User: The target is a HalOD1 output domain-containing protein from Halobacteria, possibly just one domain of it, and the binder is an antibody Fv.

Target: MSETASDAVRTDYHGTRPSEAVVLAVADARDTDPLDLEPLNNVIDPDALDRLFQSAGEESTVGELSFTMEGCEVVVHGDGDIVVTPPVTADEGGGPVAVRED

Starting design: VH: QVQLQESGAEVMKPGASVKISCKATGYTITDDNIEWVKQRPGHGLEWIGEIVPGLDIEYYNEKFKGKATFTADTSSNTAYMQLSSLTSEDSAVYYCARWNDTDDYWGQGTTLTVSS VL: DIELTQSPATLSVTPGDSVSLSCRASQSVGNNLHWYQQKSHESPRLLIKYASTLQSGIPSRFSGSGSGTDFTLSINSVETEDFGMYFCQQTGGVDYTFGGGTKLEIK

Modelled complex:
Amino acid sequence: MSETASDAVRTDYHGTRPSEAVVLAVADARDTDPLDLEPLNNVIDPDALDRLFQSAGEESTVGELSFTMEGCEVVVHGDGDIVVTPPVTADEGGGPVAVRED
Amino acid sequence: QVQLQESGAEVMKPGASVKISCKATGYTITDDNIEWVKQRPGHGLEWIGEIVPGLDIEYYNEKFKGKATFTADTSSNTAYMQLSSLTSEDSAVYYCARWNDTDDYWGQGTTLTVSS
Amino acid sequence: DIELTQSPATLSVTPGDSVSLSCRASQSVGNNLHWYQQKSHESPRLLIKYASTLQSGIPSRFSGSGSGTDFTLSINSVETEDFGMYFCQQTGGVDYTFGGGTKLEIK
Repeated sequence: MSETASDAVRTDYHGTRPSEAVVLAVADARDTDPLDLEPLNNVIDPDALDRLFQSAGEESTVGELSFTMEGCEVVVHGDGDIVVTPPVTADEGGGPVAVRED
Repeated sequence: QVQLQESGAEVMKPGASVKISCKATGYTITDDNIEWVKQRPGHGLEWIGEIVPGLDIEYYNEKFKGKATFTADTSSNTAYMQLSSLTSEDSAVYYCARWNDTDDYWGQGTTLTVSS
Repeated sequence: DIELTQSPATLSVTPGDSVSLSCRASQSVGNNLHWYQQKSHESPRLLIKYASTLQSGIPSRFSGSGSGTDFTLSINSVETEDFGMYFCQQTGGVDYTFGGGTKLEIK
């Protein structure tokens, strides 16, 4: 059913705002309606995101930005790509995986 | 045919809040953005911001952050703008609008008078 | 914010005259510059989108030109219905802005 939970959703933000592309990509990664997600405004300022990646000219000066939304890892690249990786399920190799401290 | 119908004129006291509605007919508001624009005599047109009802994203002009709040009710096909802590500088005509690559549609304007 | 400076502030002409209205941006907006007309007691109406594309239903006597920072709206042979306010708008920045307007009035 959610076989895409381990697959990244890839899209780009050319022709639209990066903030809009992020919400659509997260909704796709979660296989849900965008309106059922937490509002993007609660996670990151959409204006700030757009200023970083939709500046005048052909390329962004920012390499990439990452954050978490709906448990997904979201990476926005300066070249126009957006990659959303859905959360790893709780049964990944024998239960929850805690962050390891070294 | 696409229409945007705004709520009627308002007269308010300083410090109050007001909520202006923008009912869409002829299309579903989740299909496009709704813009909000302020017009005062001698100040021209000011973009307040926009709401993307289909994605539940709001964009606010920095000048209006904390002043304006956008919401949308998809079941009634209506967008709203609330203005808080009203002052005489908020006296203006307020438009909702739908701008896309093909067409522009504007509400008829809502006149707000804040009487000190 | 990207400032848009429109000139002249007022343009008085006789029907049949041809006119040009200027809009200058404080920084480049590419072709993301649009022109609106607003008649007294009416909502604005789009005339030109993306600097030079005539909006459907707008008479061909209207045309737009320019890119980057300098833009012109031209009206060939002004008609009586053309009197009113004209605004430029940029959507190249994150915050959209309008120019201060040019009033086109009968001489």

What is the site like?

Advisor: It is largely helical, with nonpolar Val23, Leu24, Pro34, Leu35 and Pro46 alongside charged Arg17, Glu20, Asp47 and Arg51. Binder residues are marked HC (heavy chain) or LC (light chain) and numbered sequentially along each chain; unmarked residues are the target's. Every structure and effect here comes from computation, not measurement.

User: Is binding impaired by glutamine in place of HC Ile57 plus threonine in place of HC Tyr59?

Advisor: Yes, severely, the prediction says. HC Ile57 rests against Glu20, Val23 and Pro46, while HC Tyr59 contacts Arg17, Pro46 and Asp47 and hydrogen-bonds to Ser19. The variant has no reliable pose, and either mutation could be responsible.

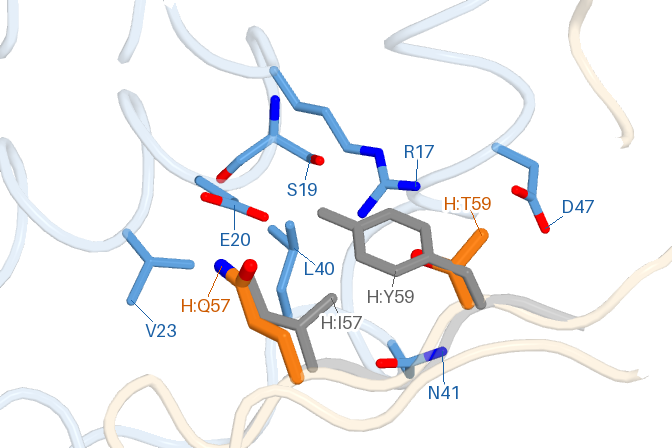
HC Gln57 and HC Thr59 overlaid on the earlier pose near Ser19, Val23 and Asp47, with old side chains gray, new ones orange and target residues blue. Throughout, dashed lines are the polar contacts of just the one model drawn; a bond that most other predictions lack is treated as absent in the text.

User: Lysine in place of LC Asp95 would impair recognition. True?

Advisor: True, predicted recognition falls sharply. The aspartate forms a salt bridge with Arg51 but sits near the like-charged Asp47. Lysine yields no dependable pose, perhaps because its positive charge repels Arg51.

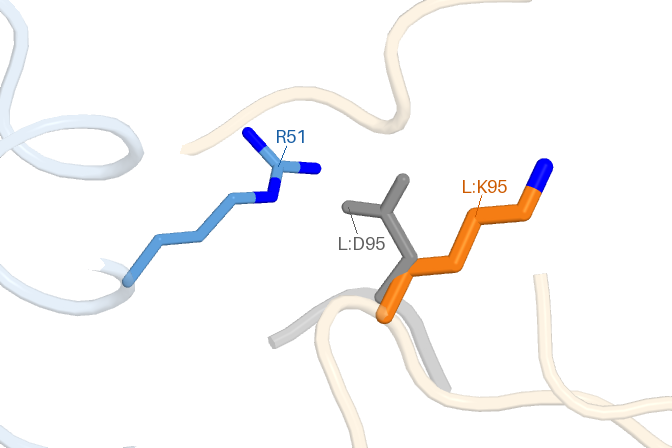
LC Lys95 overlaid on the earlier pose beside Arg51.

User: How does glycine in place of HC Asp56, with proline in place of HC Glu58, rate for affinity?

Advisor: Strongly negative, most likely. HC Asp56 only grazes Leu35, Pro39 and Asn41, while the backbone of HC Glu58 hydrogen-bonds to Asn41. The model cannot place this variant convincingly. Glycine loosens a backbone and proline constrains it, so either might distort this CDR-H2 loop.

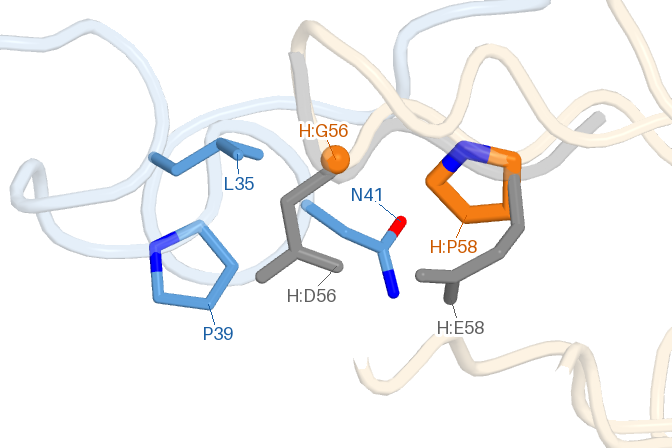
HC Gly56 and HC Pro58 with Leu35, Pro39 and Asn41.

User: What does threonine in place of HC Ile57 do to binding?

Advisor: Predicted binding becomes much weaker, with no trustworthy pose. Threonine is branched like isoleucine but smaller and more polar, so it probably covers Val23 and Pro46 poorly.

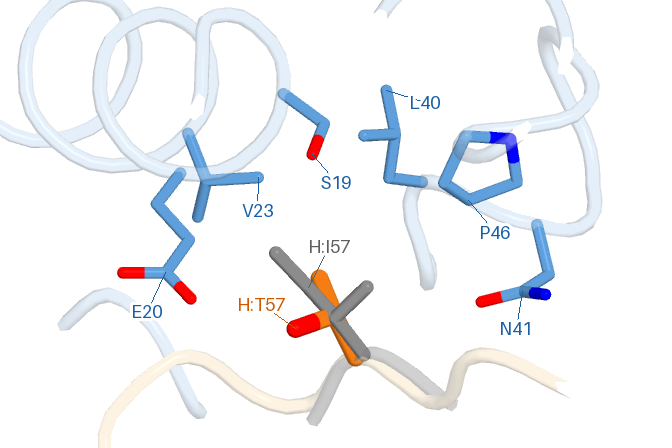
HC Thr57 overlaid on the earlier pose near Glu20, Val23 and Pro46.

User: Should methionine in place of HC Asp56 go into affinity maturation?

Advisor: Yes, it boosts predicted binding, and this variant becomes the current lead. Where aspartate hardly reaches the target, methionine packs against Leu35, plausibly because a flexible, nonpolar chain suits a leucine neighbor. HC Lys65 also gains packing against Asp47.

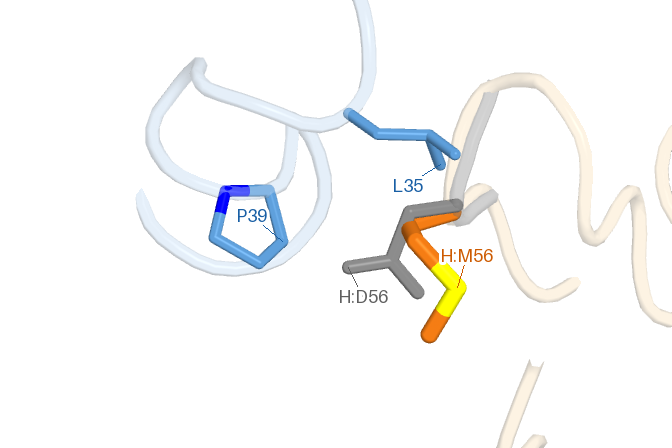
HC Met56 with Leu35 and Pro39.

User: Does binding suffer with tyrosine in place of HC Ile57 and glycine in place of LC Ser28?

Advisor: Yes, expected binding is far below the current lead's, and no clear pose emerges. LC Ser28 merely brushes Ala56 and Gly57. A bulky ring crowding the isoleucine's spot by Val23 seems the likelier cause, though the pairing leaves that open.

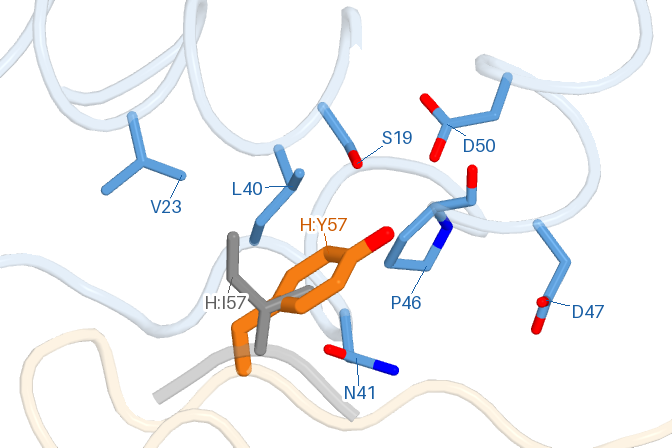
HC Tyr57 overlaid on the earlier pose near Val23, Leu40 and Pro46.

User: Tyrosine in place of both HC Asn33 and LC Ser28 would impair recognition. True?

Advisor: Not true; predicted recognition stays steady. HC Asn33 scarcely meets Arg17 and Glu20, whereas its replacement packs against Glu20 and hydrogen-bonds to it. LC Tyr28 remains at the fringe. The new contacts bring no evident gain, and neither mutation is kept.

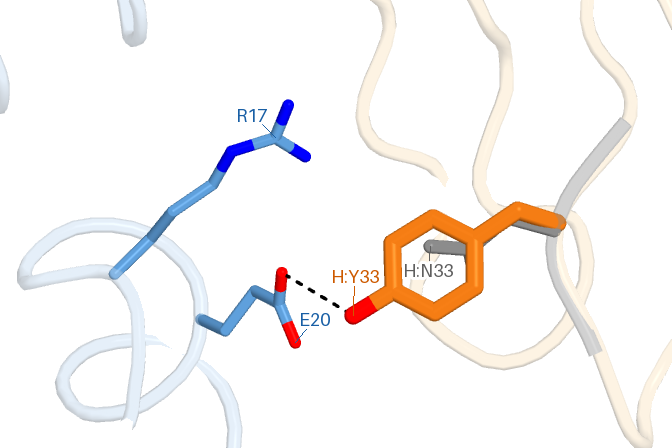
HC Tyr33 with Arg17 and Glu20.

User: Rate arginine in place of HC Tyr59 for affinity.

Advisor: Heavily negative, by prediction. Arginine gains a salt bridge to Asp50 but loses the Ser19 hydrogen bond and the packing against Pro46 and Asp47. It also lies against the like-charged Arg17. The salt bridge apparently cannot make up for all that.

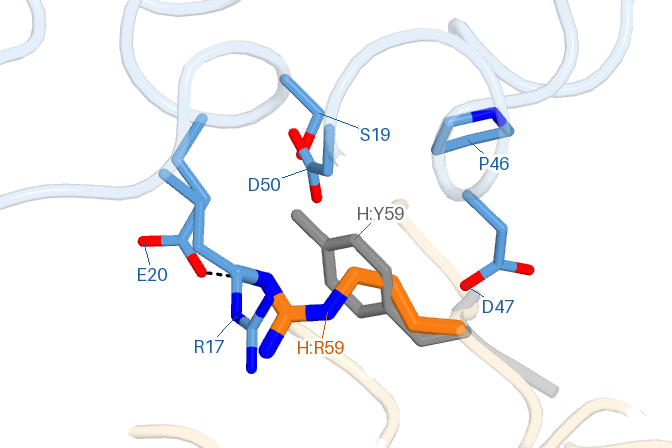
HC Arg59 with Arg17, Ser19, Pro46 and Asp50.

User: What consequence does glutamate in place of LC Ser28 have?

Advisor: Essentially none for predicted binding, so the current lead stands. The serine's marginal contact gives way to no lasting contact at all, suggesting that this position contributes little.

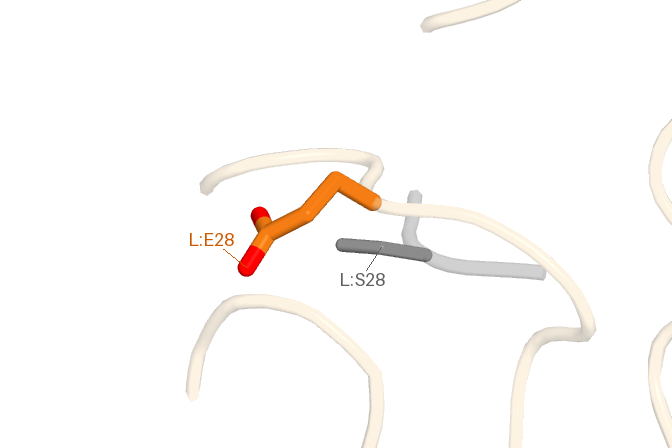
LC Glu28, with no target residue near enough to draw.

User: Does aspartate in place of HC Tyr59 belong in affinity maturation?

Advisor: No, it badly undermines predicted binding and leaves the pose uncertain. Aspartate lacks the ring that spans Arg17, Ser19, Pro46 and Asp47, and it may be repelled by nearby carboxylates. Neither charge substitutes for tyrosine.

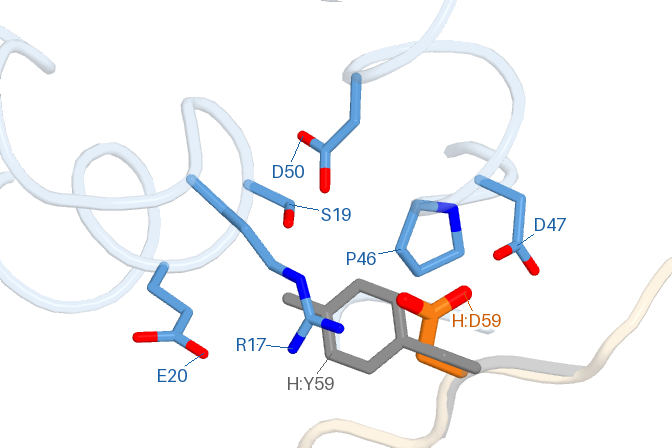
HC Asp59 overlaid on the earlier pose near Arg17, Asp47 and Asp50.

User: Is binding impaired by glutamine in place of HC Ile57 with phenylalanine in place of LC Ser28?

Advisor: Yes, greatly, according to the model, which finds no credible pose. Since LC Ser28 tolerates other replacements, suspicion falls on the polar glutamine facing Val23 and Pro46, although it is not tested alone.

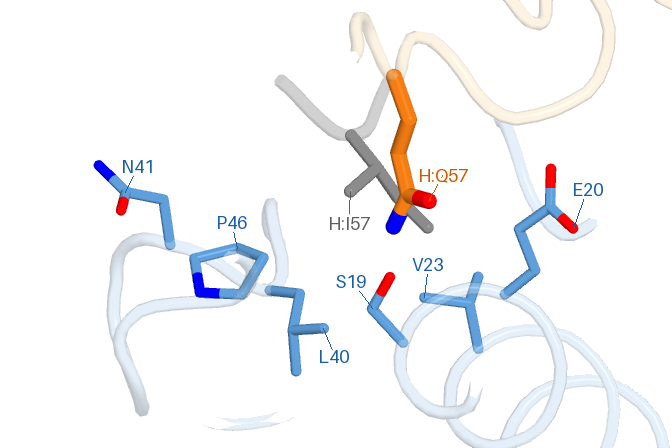
HC Gln57 with Glu20, Val23 and Pro46.

User: Serine in place of both HC Leu55 and LC Tyr96 would impair recognition. True?

Advisor: True, computed recognition drops steeply, and the pose is unresolved. HC Leu55 nestles among Glu20, Val23, Leu24 and Pro34, and LC Tyr96 hydrogen-bonds to Arg17. Serine is probably too short for either role, but the two effects cannot be separated.

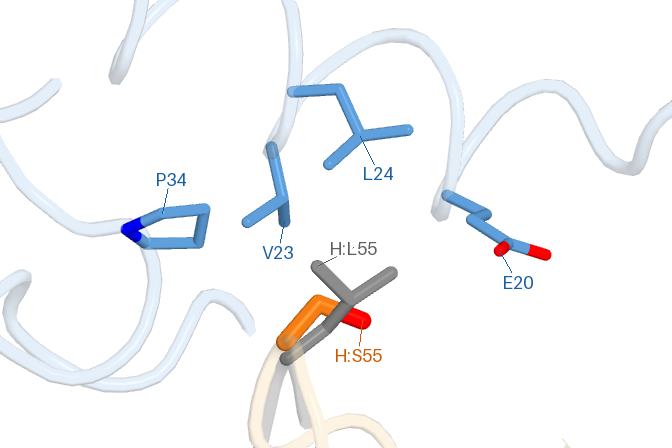
HC Ser55 with Glu20, Val23, Leu24 and Pro34.

User: Is leucine in place of HC Ile57 positive, negative or null for affinity?

Advisor: Null, most likely, so isoleucine stays. Leucine keeps the contacts with Glu20, Val23 and Pro46 and adds Leu40. Elsewhere, HC Glu50 gains packing against Arg17 and LC Val94 against Gln54, while HC Glu58 loses its bond to Asn41 and HC Tyr59 slips off Pro46 and Asp47. These shifts may cancel, and a nonpolar side chain of this size seems to be what matters.

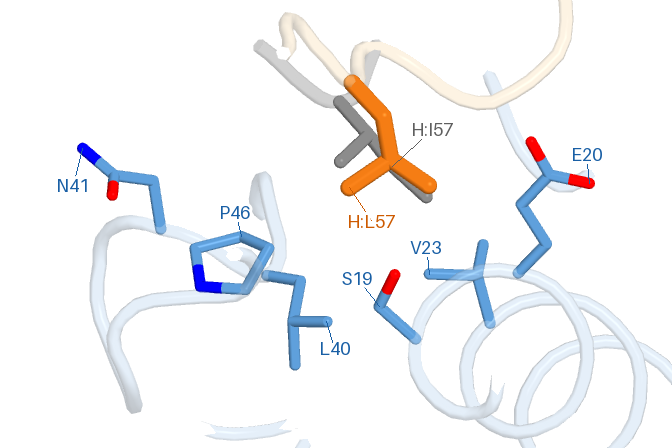
HC Leu57 with Glu20, Val23, Leu40 and Pro46.

User: How does histidine in place of LC Asp95 affect binding?

Advisor: Predicted binding becomes stronger, making this the current lead. The Arg51 salt bridge goes, but so does the like-charge pairing with Asp47, which histidine now packs against and hydrogen-bonds to. The bridge is thus dispensable. Unlike lysine, a mostly neutral histidine can presumably engage Asp47 without repelling Arg51.

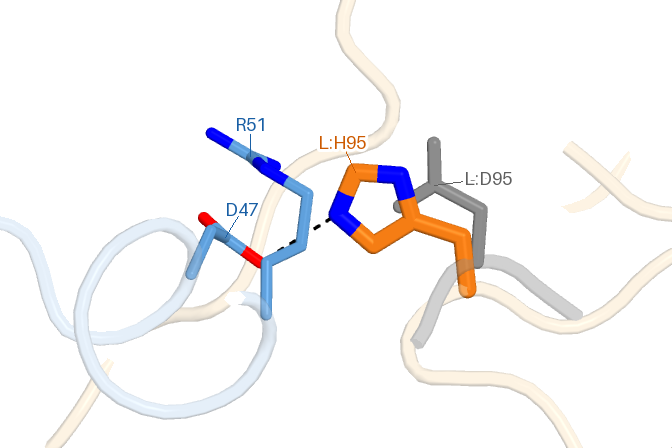
LC His95 with Asp47 and Arg51.

User: Should isoleucine in place of HC Tyr59 go into affinity maturation?

Advisor: No, it is expected to weaken binding greatly. Of tyrosine's contacts, only Pro46 survives. HC Tyr60 also loses a backbone hydrogen bond to Asp47, and HC Glu62 comes close to that like charge. A new backbone bond from LC Val94 to Arg17 does not rescue it. Nonpolar character alone seems insufficient here.

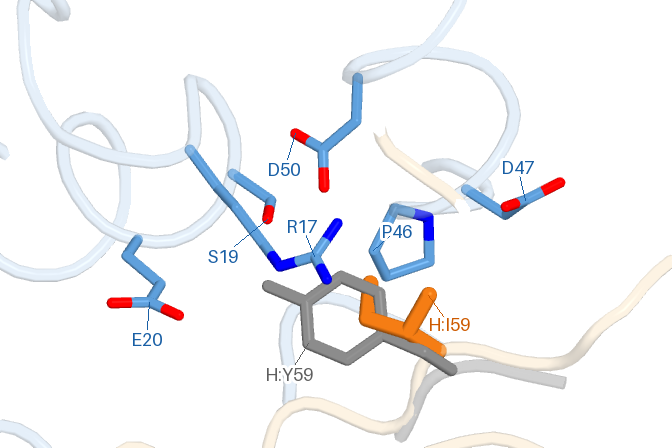
HC Ile59 with Arg17, Ser19, Pro46 and Asp47.

User: Is binding impaired by methionine in place of HC Glu58 together with valine in place of LC Tyr96?

Advisor: Not at all; predicted binding is enhanced, and both mutations join the current lead. HC Met58 retains the backbone hydrogen bond to Asn41 and adds packing against it. LC Val96 gives up the hydrogen bond to Arg17 and makes no persistent contact. The added packing or the loss of a negative charge near an acidic target may help, but neither mutation can be credited alone.

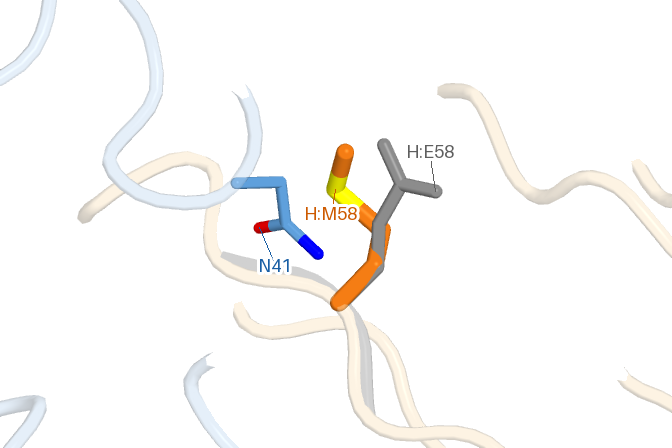
HC Met58 with Asn41.

User: Which design is best overall?

Advisor: This last one, carrying HC Met56, HC Met58, LC His95 and LC Val96. Its interface is confidently modelled, and its predicted binding is far better than the starting design's.

Final design: VH: QVQLQESGAEVMKPGASVKISCKATGYTITDDNIEWVKQRPGHGLEWIGEIVPGLMIMYYNEKFKGKATFTADTSSNTAYMQLSSLTSEDSAVYYCARWNDTDDYWGQGTTLTVSS VL: DIELTQSPATLSVTPGDSVSLSCRASQSVGNNLHWYQQKSHESPRLLIKYASTLQSGIPSRFSGSGSGTDFTLSINSVETEDFGMYFCQQTGGVHVTFGGGTKLEIK

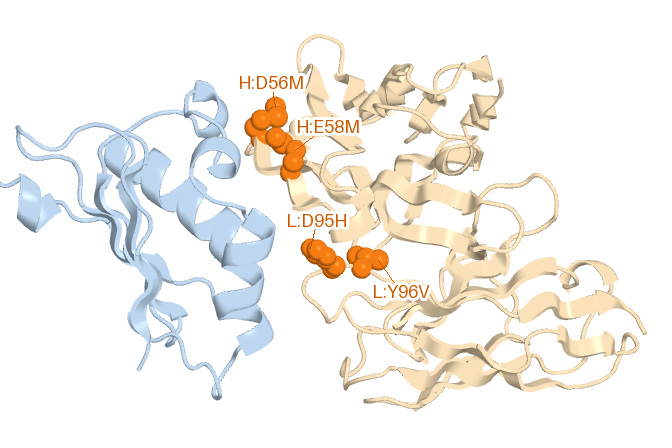
The final complex, with the target pale blue, the binder pale orange and the changed side chains as orange spheres.

User: So what does this target want from a binder?

Advisor: The predictions favor a largely nonpolar CDR-H2: isoleucine or leucine at HC 57 against Val23 and Pro46, methionine at HC 56 against Leu35, and tyrosine at HC 59 for both broad packing and the Ser19 hydrogen bond. Leucine at HC 55 and methionine at HC 58 also fit, though both positions are tested only in paired mutations.

Around that core, they favor histidine at LC 95 facing Asp47. The best design also keeps LC Val94 against Asp50 and Arg51, and salt bridges from HC Glu50 to Arg17 and from HC Lys65 to Asp45 and Asp47, all untested. LC 28 appears to matter little, and the LC Tyr96 hydrogen bond seems expendable.

They argue against lysine at LC 95, charged or aliphatic replacements for HC Tyr59, and polar or probably bulky residues at HC 57. Glycine at HC 56 with proline at HC 58 is also best avoided.